# Exploring a nanobody interface with a bacterial PIN domain

The target is a bacterial PIN domain-containing protein: MTGLDTNVLLRYLTQDDPAQFRRAAALIDEVVARGERCAIGVVVCCELVWVLRDKYGADRATVAGVLEAILRTTHFVVEDKDLVRRALEDYRRGPGDFADYLMGWRNRRAGCESTATFDRALKGSDLFVLL

The starting binder is a 121-residue nanobody: QVQLVESGGGLVQAGGSLRLSCAASGFTFSIYPMWWYRQAPGKEREWVAAISLIGNRTWYADSVKGRFTISRDNAKNTVYLQMNSLKPEDTAVYYCNVRILLGDLPLTEYWGQGTQVTVSA

Predicted complex (target, then binder):
Amino acid sequence: MTGLDTNVLLRYLTQDDPAQFRRAAALIDEVVARGERCAIGVVVCCELVWVLRDKYGADRATVAGVLEAILRTTHFVVEDKDLVRRALEDYRRGPGDFADYLMGWRNRRAGCESTATFDRALKGSDLFVLL
Amino acid sequence: QVQLVESGGGLVQAGGSLRLSCAASGFTFSIYPMWWYRQAPGKEREWVAAISLIGNRTWYADSVKGRFTISRDNAKNTVYLQMNSLKPEDTAVYYCNVRILLGDLPLTEYWGQGTQVTVSA
């Protein structure tokens, strides 16, 4: 099983650098031909969202679509996939950032009753308590 | 089902203009770059233009740079190719193209049926 860093995944999905796309695609083809999978970490999911928004100017709906495509891809093994999916659902429905919703869900899985925040965009989520 | 449907081709005199459209359906359009290719009779299919997922970056083959403009409307799931200062050597079938994640790796490539552009001297 091969882990993908954010830039490899980004180049494969956006296809905006032909040389790097070809190298990423060659790696992915080899992994799939061996019957193996690619690992996608929660850090990679969060970095990908940030890059798509800040460098590519993608809106929230576009970012959500990318995450959904990743989650539906059978050869991807997404870390904490169930929590990434829950955070995606929150991201679609509320004004908060994806990484914050994911942090809230991971804290709850770790046994936290809530996560304290100053971010008023999160007030609609029962994962958080505003200070 | 993924579908790409080109339109807007036709017969035009040299120096004229045409605007091609490619209507996309069956996938999340806004998360993928889109491409235009063309194929003249007896020649291999060649790349013409590309556009990033949100439309803020564009790329062109040298043979069309300065004359063609690619754009997209993500609300309408449509990519466009504005072709100005057309030359007889632009005569070809024009195809739109996408590579997408359809539930598994690797990316799956799709082509439209093409639209004919004919430029008379």

The site includes the target's helical residues Tyr12 to Thr14, Phe21, Tyr56 and Thr62 to Ala69, along with loops bearing Gln15, Asp16, Gly57, Ala58 and Thr73 to His75. All three of the nanobody's binding loops, CDR1, CDR2 and CDR3, reach it. Numbering runs sequentially along each chain and follows no antibody scheme.

Every structure and outcome here is computed, not measured. Each mutant is built on the running best and compared with it.

## 1. Pro106→Lys

Pro106, in the binder's CDR3, only grazes the target's Tyr12 and Asp29. Is predicted binding increased, decreased or unchanged by Pro106→Lys?

Greatly decreased. The lysine forms a salt bridge with Asp29, but binder Leu101 loses target Leu13 and Ala69, and binder Gly103 loses its backbone-to-backbone hydrogen bond with target Thr74. Proline's rigid ring may hold the loop in a shape worth more than the new charge pair.

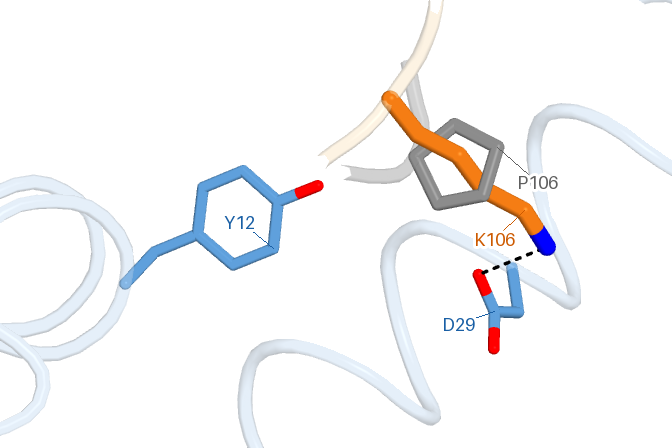
Pro106→Lys near target Tyr12 and Asp29, with the old side chain gray, the new one orange and target residues blue. Here and below, any dashes link polar atoms that lie close in one sampled model; some don't hold up in repeat predictions, and the text doesn't count them.

## 2. Ile54→Tyr

Ile54, in CDR2, rests against the target's Tyr56, Gly57 and Ala58. Would ordering Ile54→Tyr give me a better binder?

No, a worse one is predicted. The tyrosine touches Tyr56 and hydrogen-bonds to its backbone, but gives up Gly57 and Ala58. Its ring is probably too bulky to nestle against these small loop residues.

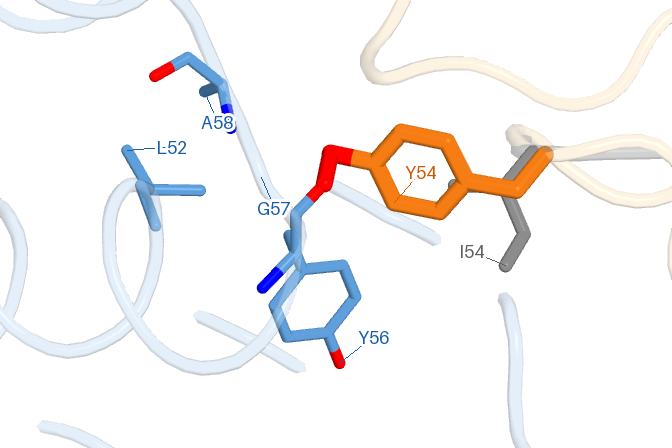
Ile54→Tyr beside target Leu52, Tyr56, Gly57 and Ala58, with the old binder laid onto the new pose.

## 3. Tyr32→Gln

Tyr32, in CDR1, brushes the target's Leu13, Gln15 and Ala69. Where does Tyr32→Gln stand relative to the running best?

Behind it in predicted binding. The glutamine makes no lasting target contact, and binder Leu101 comes off target Leu13. The aromatic ring may help by supporting neighboring binder residues.

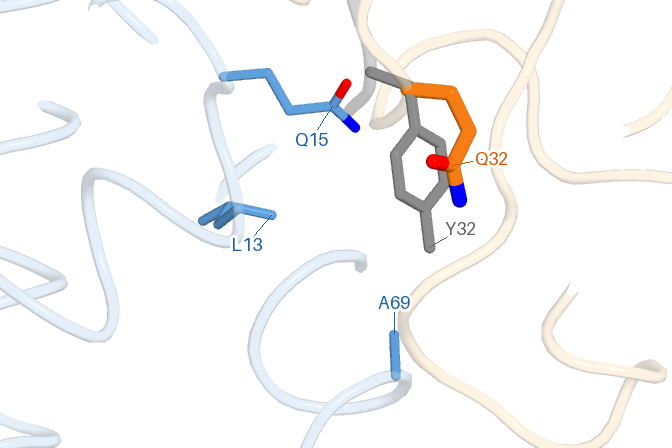
Tyr32→Gln with target Leu13, Gln15 and Ala69.

## 4. Pro106→Phe

Binder Pro106 lies lightly against target Tyr12 and Asp29. Does Pro106→Phe leave binding unchanged?

No, predicted binding falls sharply. The complex cannot be modelled reliably, so there are no contacts to interpret. With both a charged and an aromatic replacement faring badly, proline's backbone constraint is plausibly what matters.

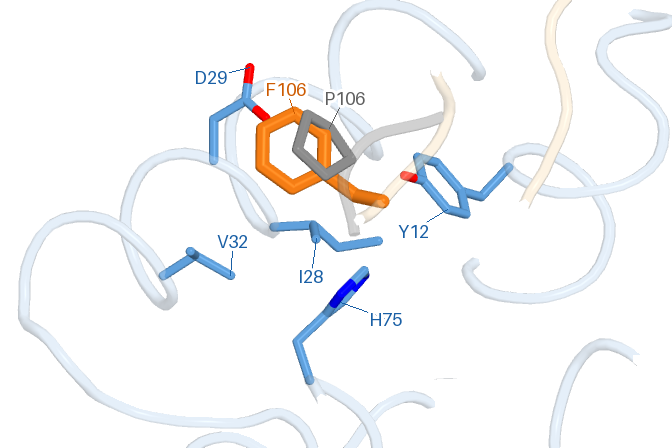
Pro106→Phe with target Tyr12, Ile28, Asp29, Val32 and His75.

## 5. Tyr32→Lys

Binder Tyr32 sits at the fringe of target Leu13, Gln15 and Ala69. Does Tyr32→Lys tend to improve or spoil binding?

It is predicted to spoil it badly, and no trustworthy binding geometry emerges. As with glutamine, a flexible polar chain seems a poor stand-in for the ring.

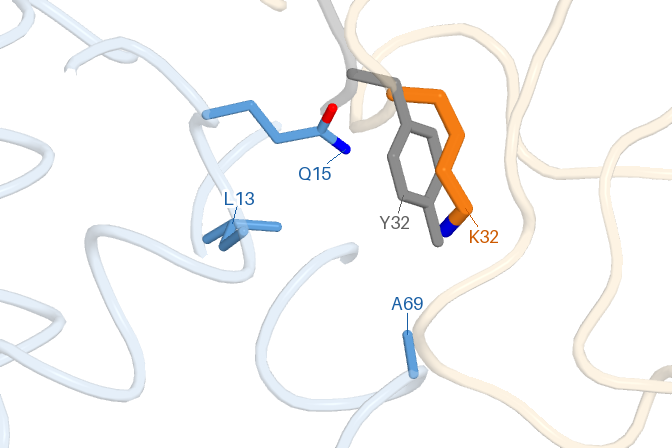
Tyr32→Lys with target Leu13, Gln15 and Ala69.

## 6. Leu107→Pro

Leu107, in CDR3, lies against the target's Tyr12, Gln15 and Phe21, and its backbone hydrogen-bonds to Tyr12. What does Leu107→Pro do to binding?

It strengthens predicted binding, and this mutant becomes the running best. The binder shifts: Pro107 just reaches target His75, while binder Leu101 takes over the patch of Tyr12, Gln15 and Phe21. Binder Leu53 and Ile54 lose target Tyr56, and binder Arg99 loses a hydrogen bond to Gln15. Consecutive prolines may stiffen CDR3 in an arrangement that outweighs these losses.

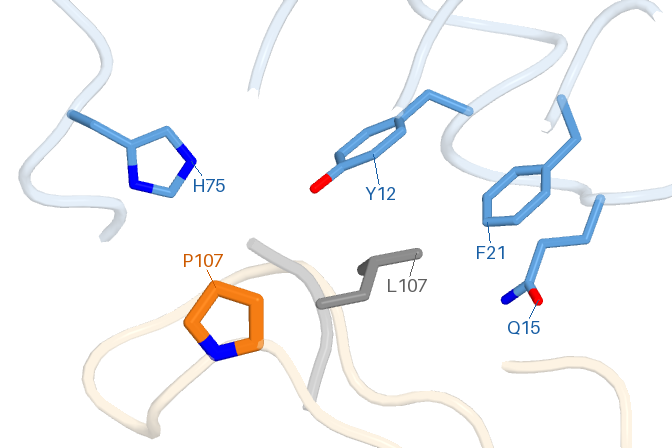
Leu107→Pro with target Tyr12, Gln15, Phe21 and His75.

## 7. Pro33→Leu

Pro33, in CDR1, sits against the target's Gln15. Does Pro33→Leu increase binding, decrease it or leave it unchanged?

The prediction is a large decrease. Leucine keeps Gln15 and adds target Thr14, so the contacts do not explain the drop. Losing proline's compact, rigid shape may be the cost.

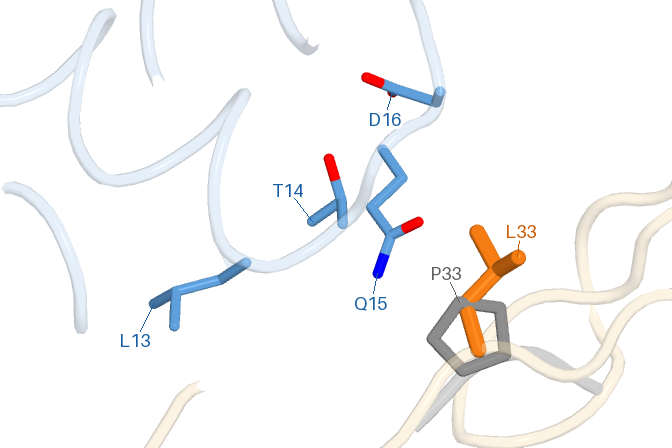
Pro33→Leu with target Leu13, Thr14, Gln15 and Asp16.

## 8. Arg99→Trp

Arg99, in CDR3, leans on the target's Gln15 and shares a backbone hydrogen bond with it. Would I get a better binder by ordering Arg99→Trp?

No, it is expected to bind worse. Tryptophan only skims Gln15, and the hydrogen bond disappears. A long, flexible polar side chain probably fits around this glutamine better than a broad, stiff ring.

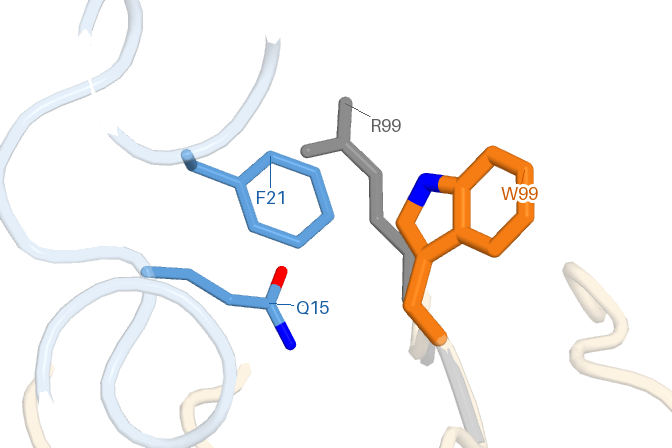
Arg99→Trp with target Gln15 and Phe21.

## 9. Leu53→Phe

Leu53, in CDR2, now makes only glancing contact with the target's Thr14 and Thr62. How does Leu53→Phe compare with the running best?

It comes out ahead in predicted binding and is carried forward. Phenylalanine settles against target Tyr56 and Thr62, binder Ile54 regains Tyr56, and binder Pro107 sits more firmly on target His75. The larger ring likely fills space that leucine left open.

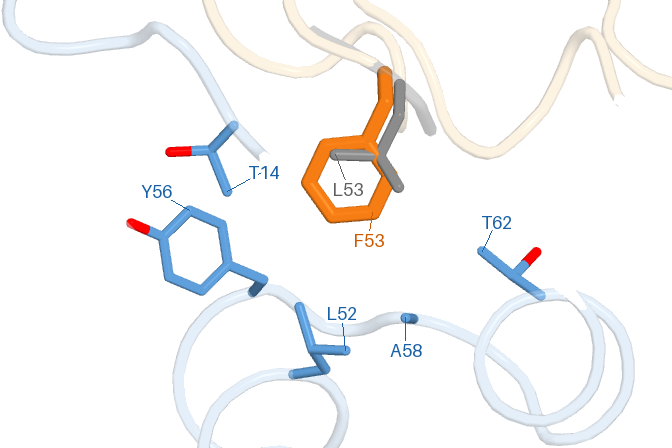
Leu53→Phe with target Thr14, Leu52, Tyr56, Ala58 and Thr62.

## 10. Ile31→Gly

Ile31, in CDR1, covers Gly65 and Val66 on a target helix. Is binding the same after Ile31→Gly?

No, predicted binding drops steeply, with no dependable model of the complex. Removing the side chain presumably uncovers this nonpolar surface and loosens CDR1.

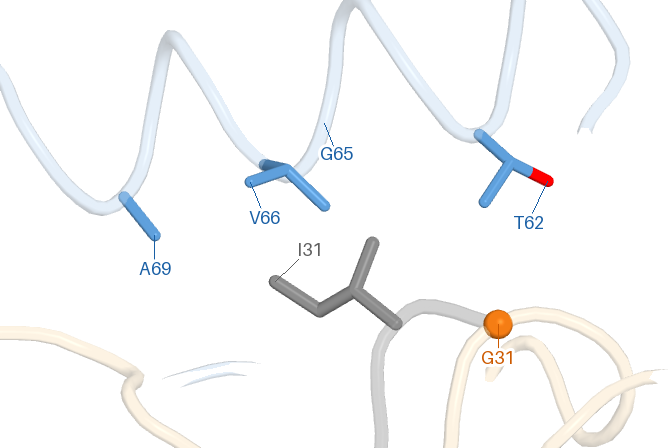
Ile31→Gly with target Thr62, Gly65, Val66 and Ala69.

## 11. Leu101→Glu

Leu101, in CDR3, occupies the patch formed by target Tyr12, Gln15 and Phe21. Is Leu101→Glu likely to help or harm binding?

It is predicted to harm it severely. Glutamate hydrogen-bonds to Tyr12 and still touches Tyr12 and Phe21, but loses Gln15. The new bonding probably cannot repay the cost of taking a charge out of water and placing it against aromatic rings.

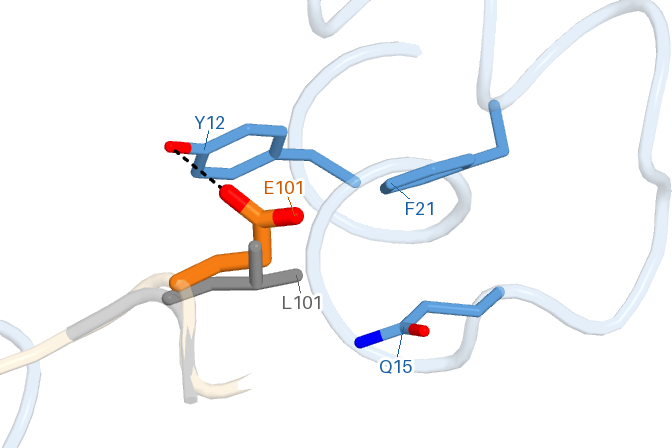
Leu101→Glu with target Tyr12, Gln15 and Phe21.

## 12. Pro33→Asn

Binder Pro33 rests on target Gln15. What effect does Pro33→Asn have on binding?

It weakens modelled binding. Asparagine trades that contact for a hydrogen bond to the backbone of target Thr14. Binder Phe53 loses target Tyr56, and binder Arg99 loses its backbone hydrogen bond with Gln15. Together with the leucine mutant, this suggests that proline helps position the surrounding interface.

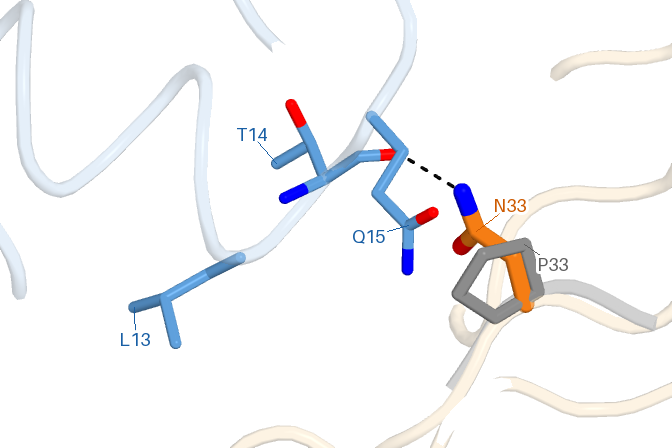
Pro33→Asn with target Leu13, Thr14 and Gln15.

## 13. Gly103→Arg

Gly103, in CDR3, hydrogen-bonds through its backbone to the target's Thr73. With Gly103→Arg, is binding increased, decreased or unchanged?

Markedly decreased, by prediction. Arginine finds no stable partner on the target, the Thr73 bond goes, and binder Leu105 replaces Pro107 at target His75. The loop may need glycine's small size or backbone freedom here.

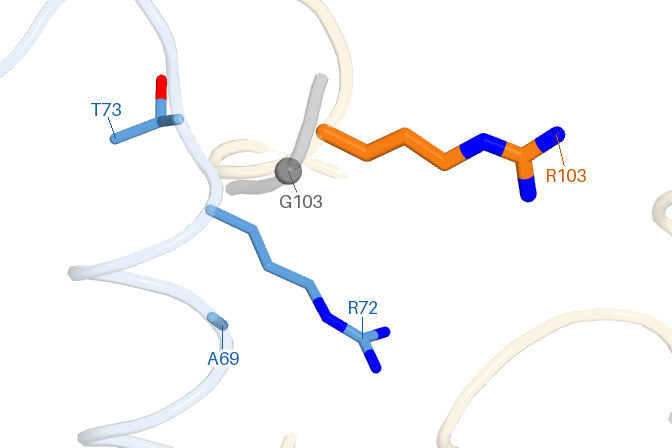
Gly103→Arg with target Ala69, Arg72 and Thr73.

## 14. Ile54→Val

With Phe53 beside it, binder Ile54 contacts target Tyr56, Gly57 and Ala58. Would ordering Ile54→Val give me a better binder than I have now?

Yes, a better binder is predicted, and it becomes the running best. Valine releases Tyr56 but keeps Gly57 and Ala58. Binder Phe53 gains Ala58, and binder Asn56 hydrogen-bonds to the backbone of target Tyr56. A smaller side chain may let CDR2 sit closer, which fits the earlier result with bulky tyrosine.

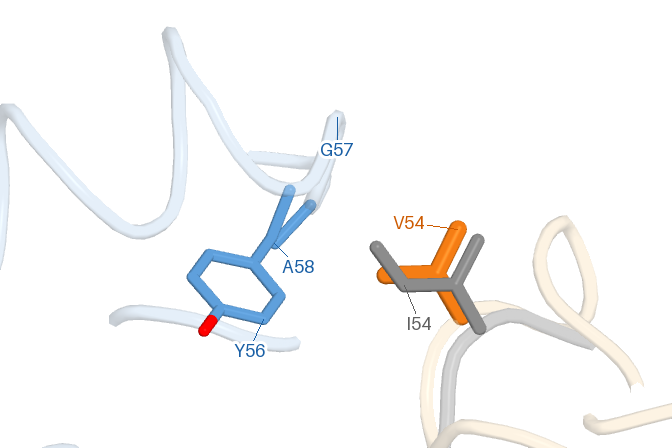
Ile54→Val with target Tyr56, Gly57 and Ala58.

## 15. Ile31→Phe

Binder Ile31 still lies over target Gly65 and Val66. Where does Ile31→Phe stand against the running best?

Far behind in computed binding. The ring keeps both contacts and adds target Ala69, but binder Arg99 loses a hydrogen bond to target Gln15, and binder Pro107 leaves target His75. Extra bulk may push the binder out of place. Given the glycine result, this spot seems to suit a medium-sized side chain.

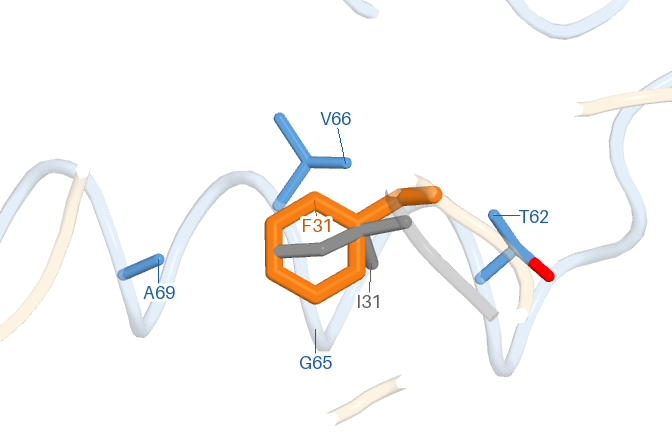
Ile31→Phe with target Thr62, Gly65, Val66 and Ala69.

## 16. Arg57→Asn

Arg57, in CDR2, forms a salt bridge with the target's Asp16. Does Arg57→Asn leave binding unchanged?

Yes, predicted binding is about the same, and the running best keeps its arginine. Asparagine makes no persistent target contact, so the salt bridge seems to add little, perhaps because water competes for both charges.

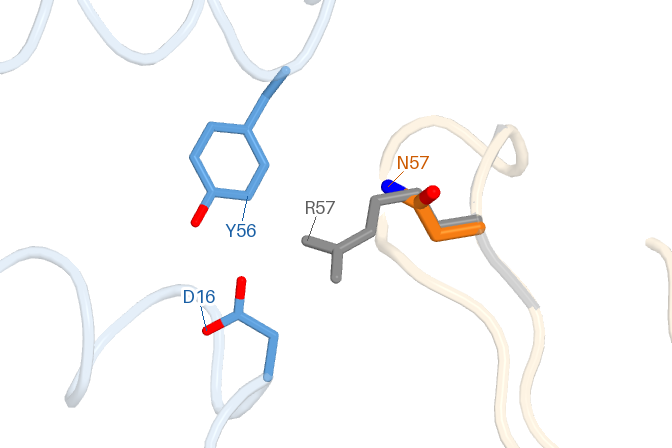
Arg57→Asn with target Asp16 and Tyr56.

## 17. Leu101→Phe

Binder Leu101 fits against target Tyr12, Gln15 and Phe21. Does Leu101→Phe tend to improve binding or spoil it?

It spoils predicted binding considerably. The ring touches target Tyr12, Leu13 and Gln15 but misses Phe21. Binder Phe53 loses target Tyr56 and Ala58, and binder Arg99 loses its backbone hydrogen bond with Gln15. Being nonpolar is apparently not enough, since the stiff ring seems to disturb the wider fit.

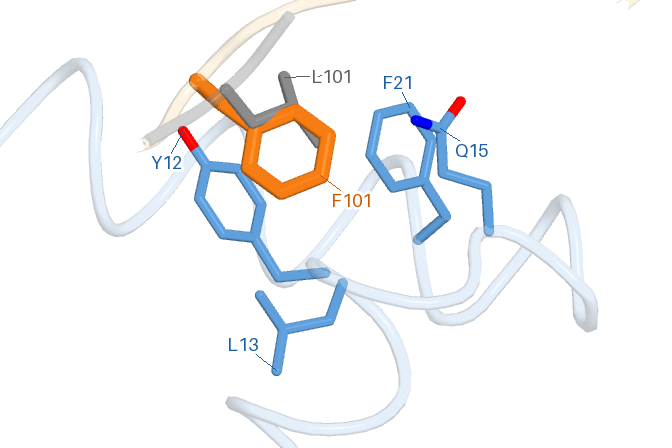
Leu101→Phe with target Tyr12, Leu13, Gln15 and Phe21.

## 18. Leu101→Met

Binder Leu101 spans the same target patch of Tyr12, Gln15 and Phe21. What does Leu101→Met do to binding?

Nothing notable: predicted binding holds steady, and leucine stays. Methionine keeps Tyr12 and Phe21 but not Gln15, while binder Leu102 moves from target Leu13 to Tyr12. Unlike glutamate or phenylalanine, it is both uncharged and pliable, which probably lets it stand in for leucine.

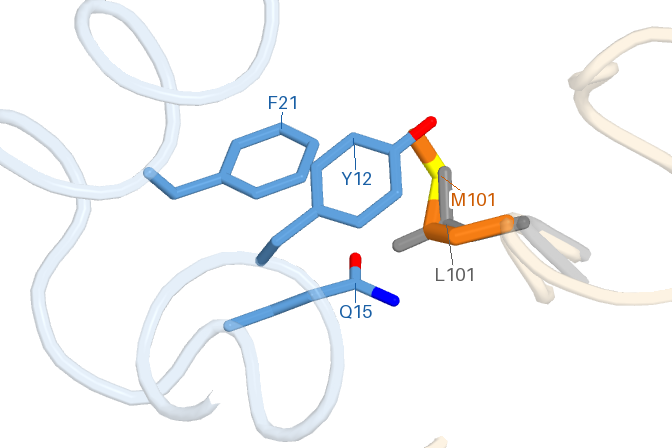
Leu101→Met with target Tyr12, Gln15 and Phe21.

## Which design is best overall?

Mutant 14 is, carrying Leu107→Pro, Leu53→Phe and Ile54→Val. It is predicted to bind far better than the starting nanobody, with a confidently modelled interface.

Its sequence is: QVQLVESGGGLVQAGGSLRLSCAASGFTFSIYPMWWYRQAPGKEREWVAAISFVGNRTWYADSVKGRFTISRDNAKNTVYLQMNSLKPEDTAVYYCNVRILLGDLPPTEYWGQGTQVTVSA

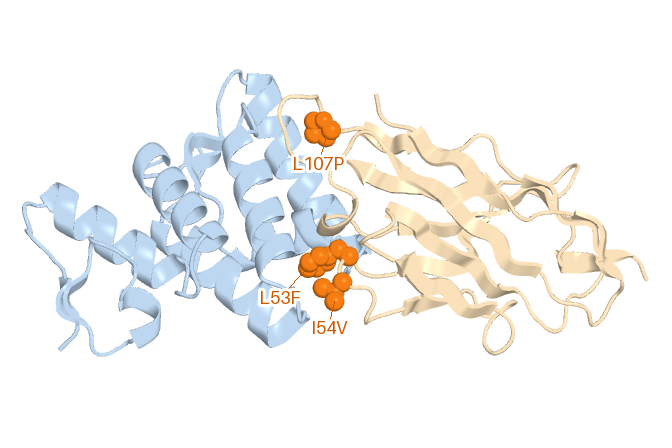
The whole final complex, with the target pale blue, the binder pale orange and side chains that differ from the start as orange spheres.

## What does this target want from a binder?

The predictions favor well-fitted nonpolar side chains on shape-constrained loops. In CDR1, that means medium-sized Ile31 over target Gly65 and Val66, aromatic Tyr32, and Pro33 against target Gln15. In CDR2, they favor aromatic Phe53 among target Leu52, Tyr56, Ala58 and Thr62, with small Val54 on target Gly57 and Ala58. The charge at binder position 57 appears dispensable.

In CDR3, they favor Arg99 hydrogen-bonding to target Gln15, leucine or methionine at 101 against target Tyr12 and Phe21, and Gly103 bonding to target Thr73. They also favor proline at 107 and at 106, though 106 was varied only before the binder shifted. Binder Leu102 covers target Leu13, Ala69 and Phe76 but was never substituted.

The predictions argue against large rings at binder positions 31, 54, 99 and 101, a negative charge at 101, and stripping the side chain from 31. They also discourage trading a loop's proline or glycine for a possible new contact, since an added salt bridge or hydrogen bond can come with a poorer fit elsewhere.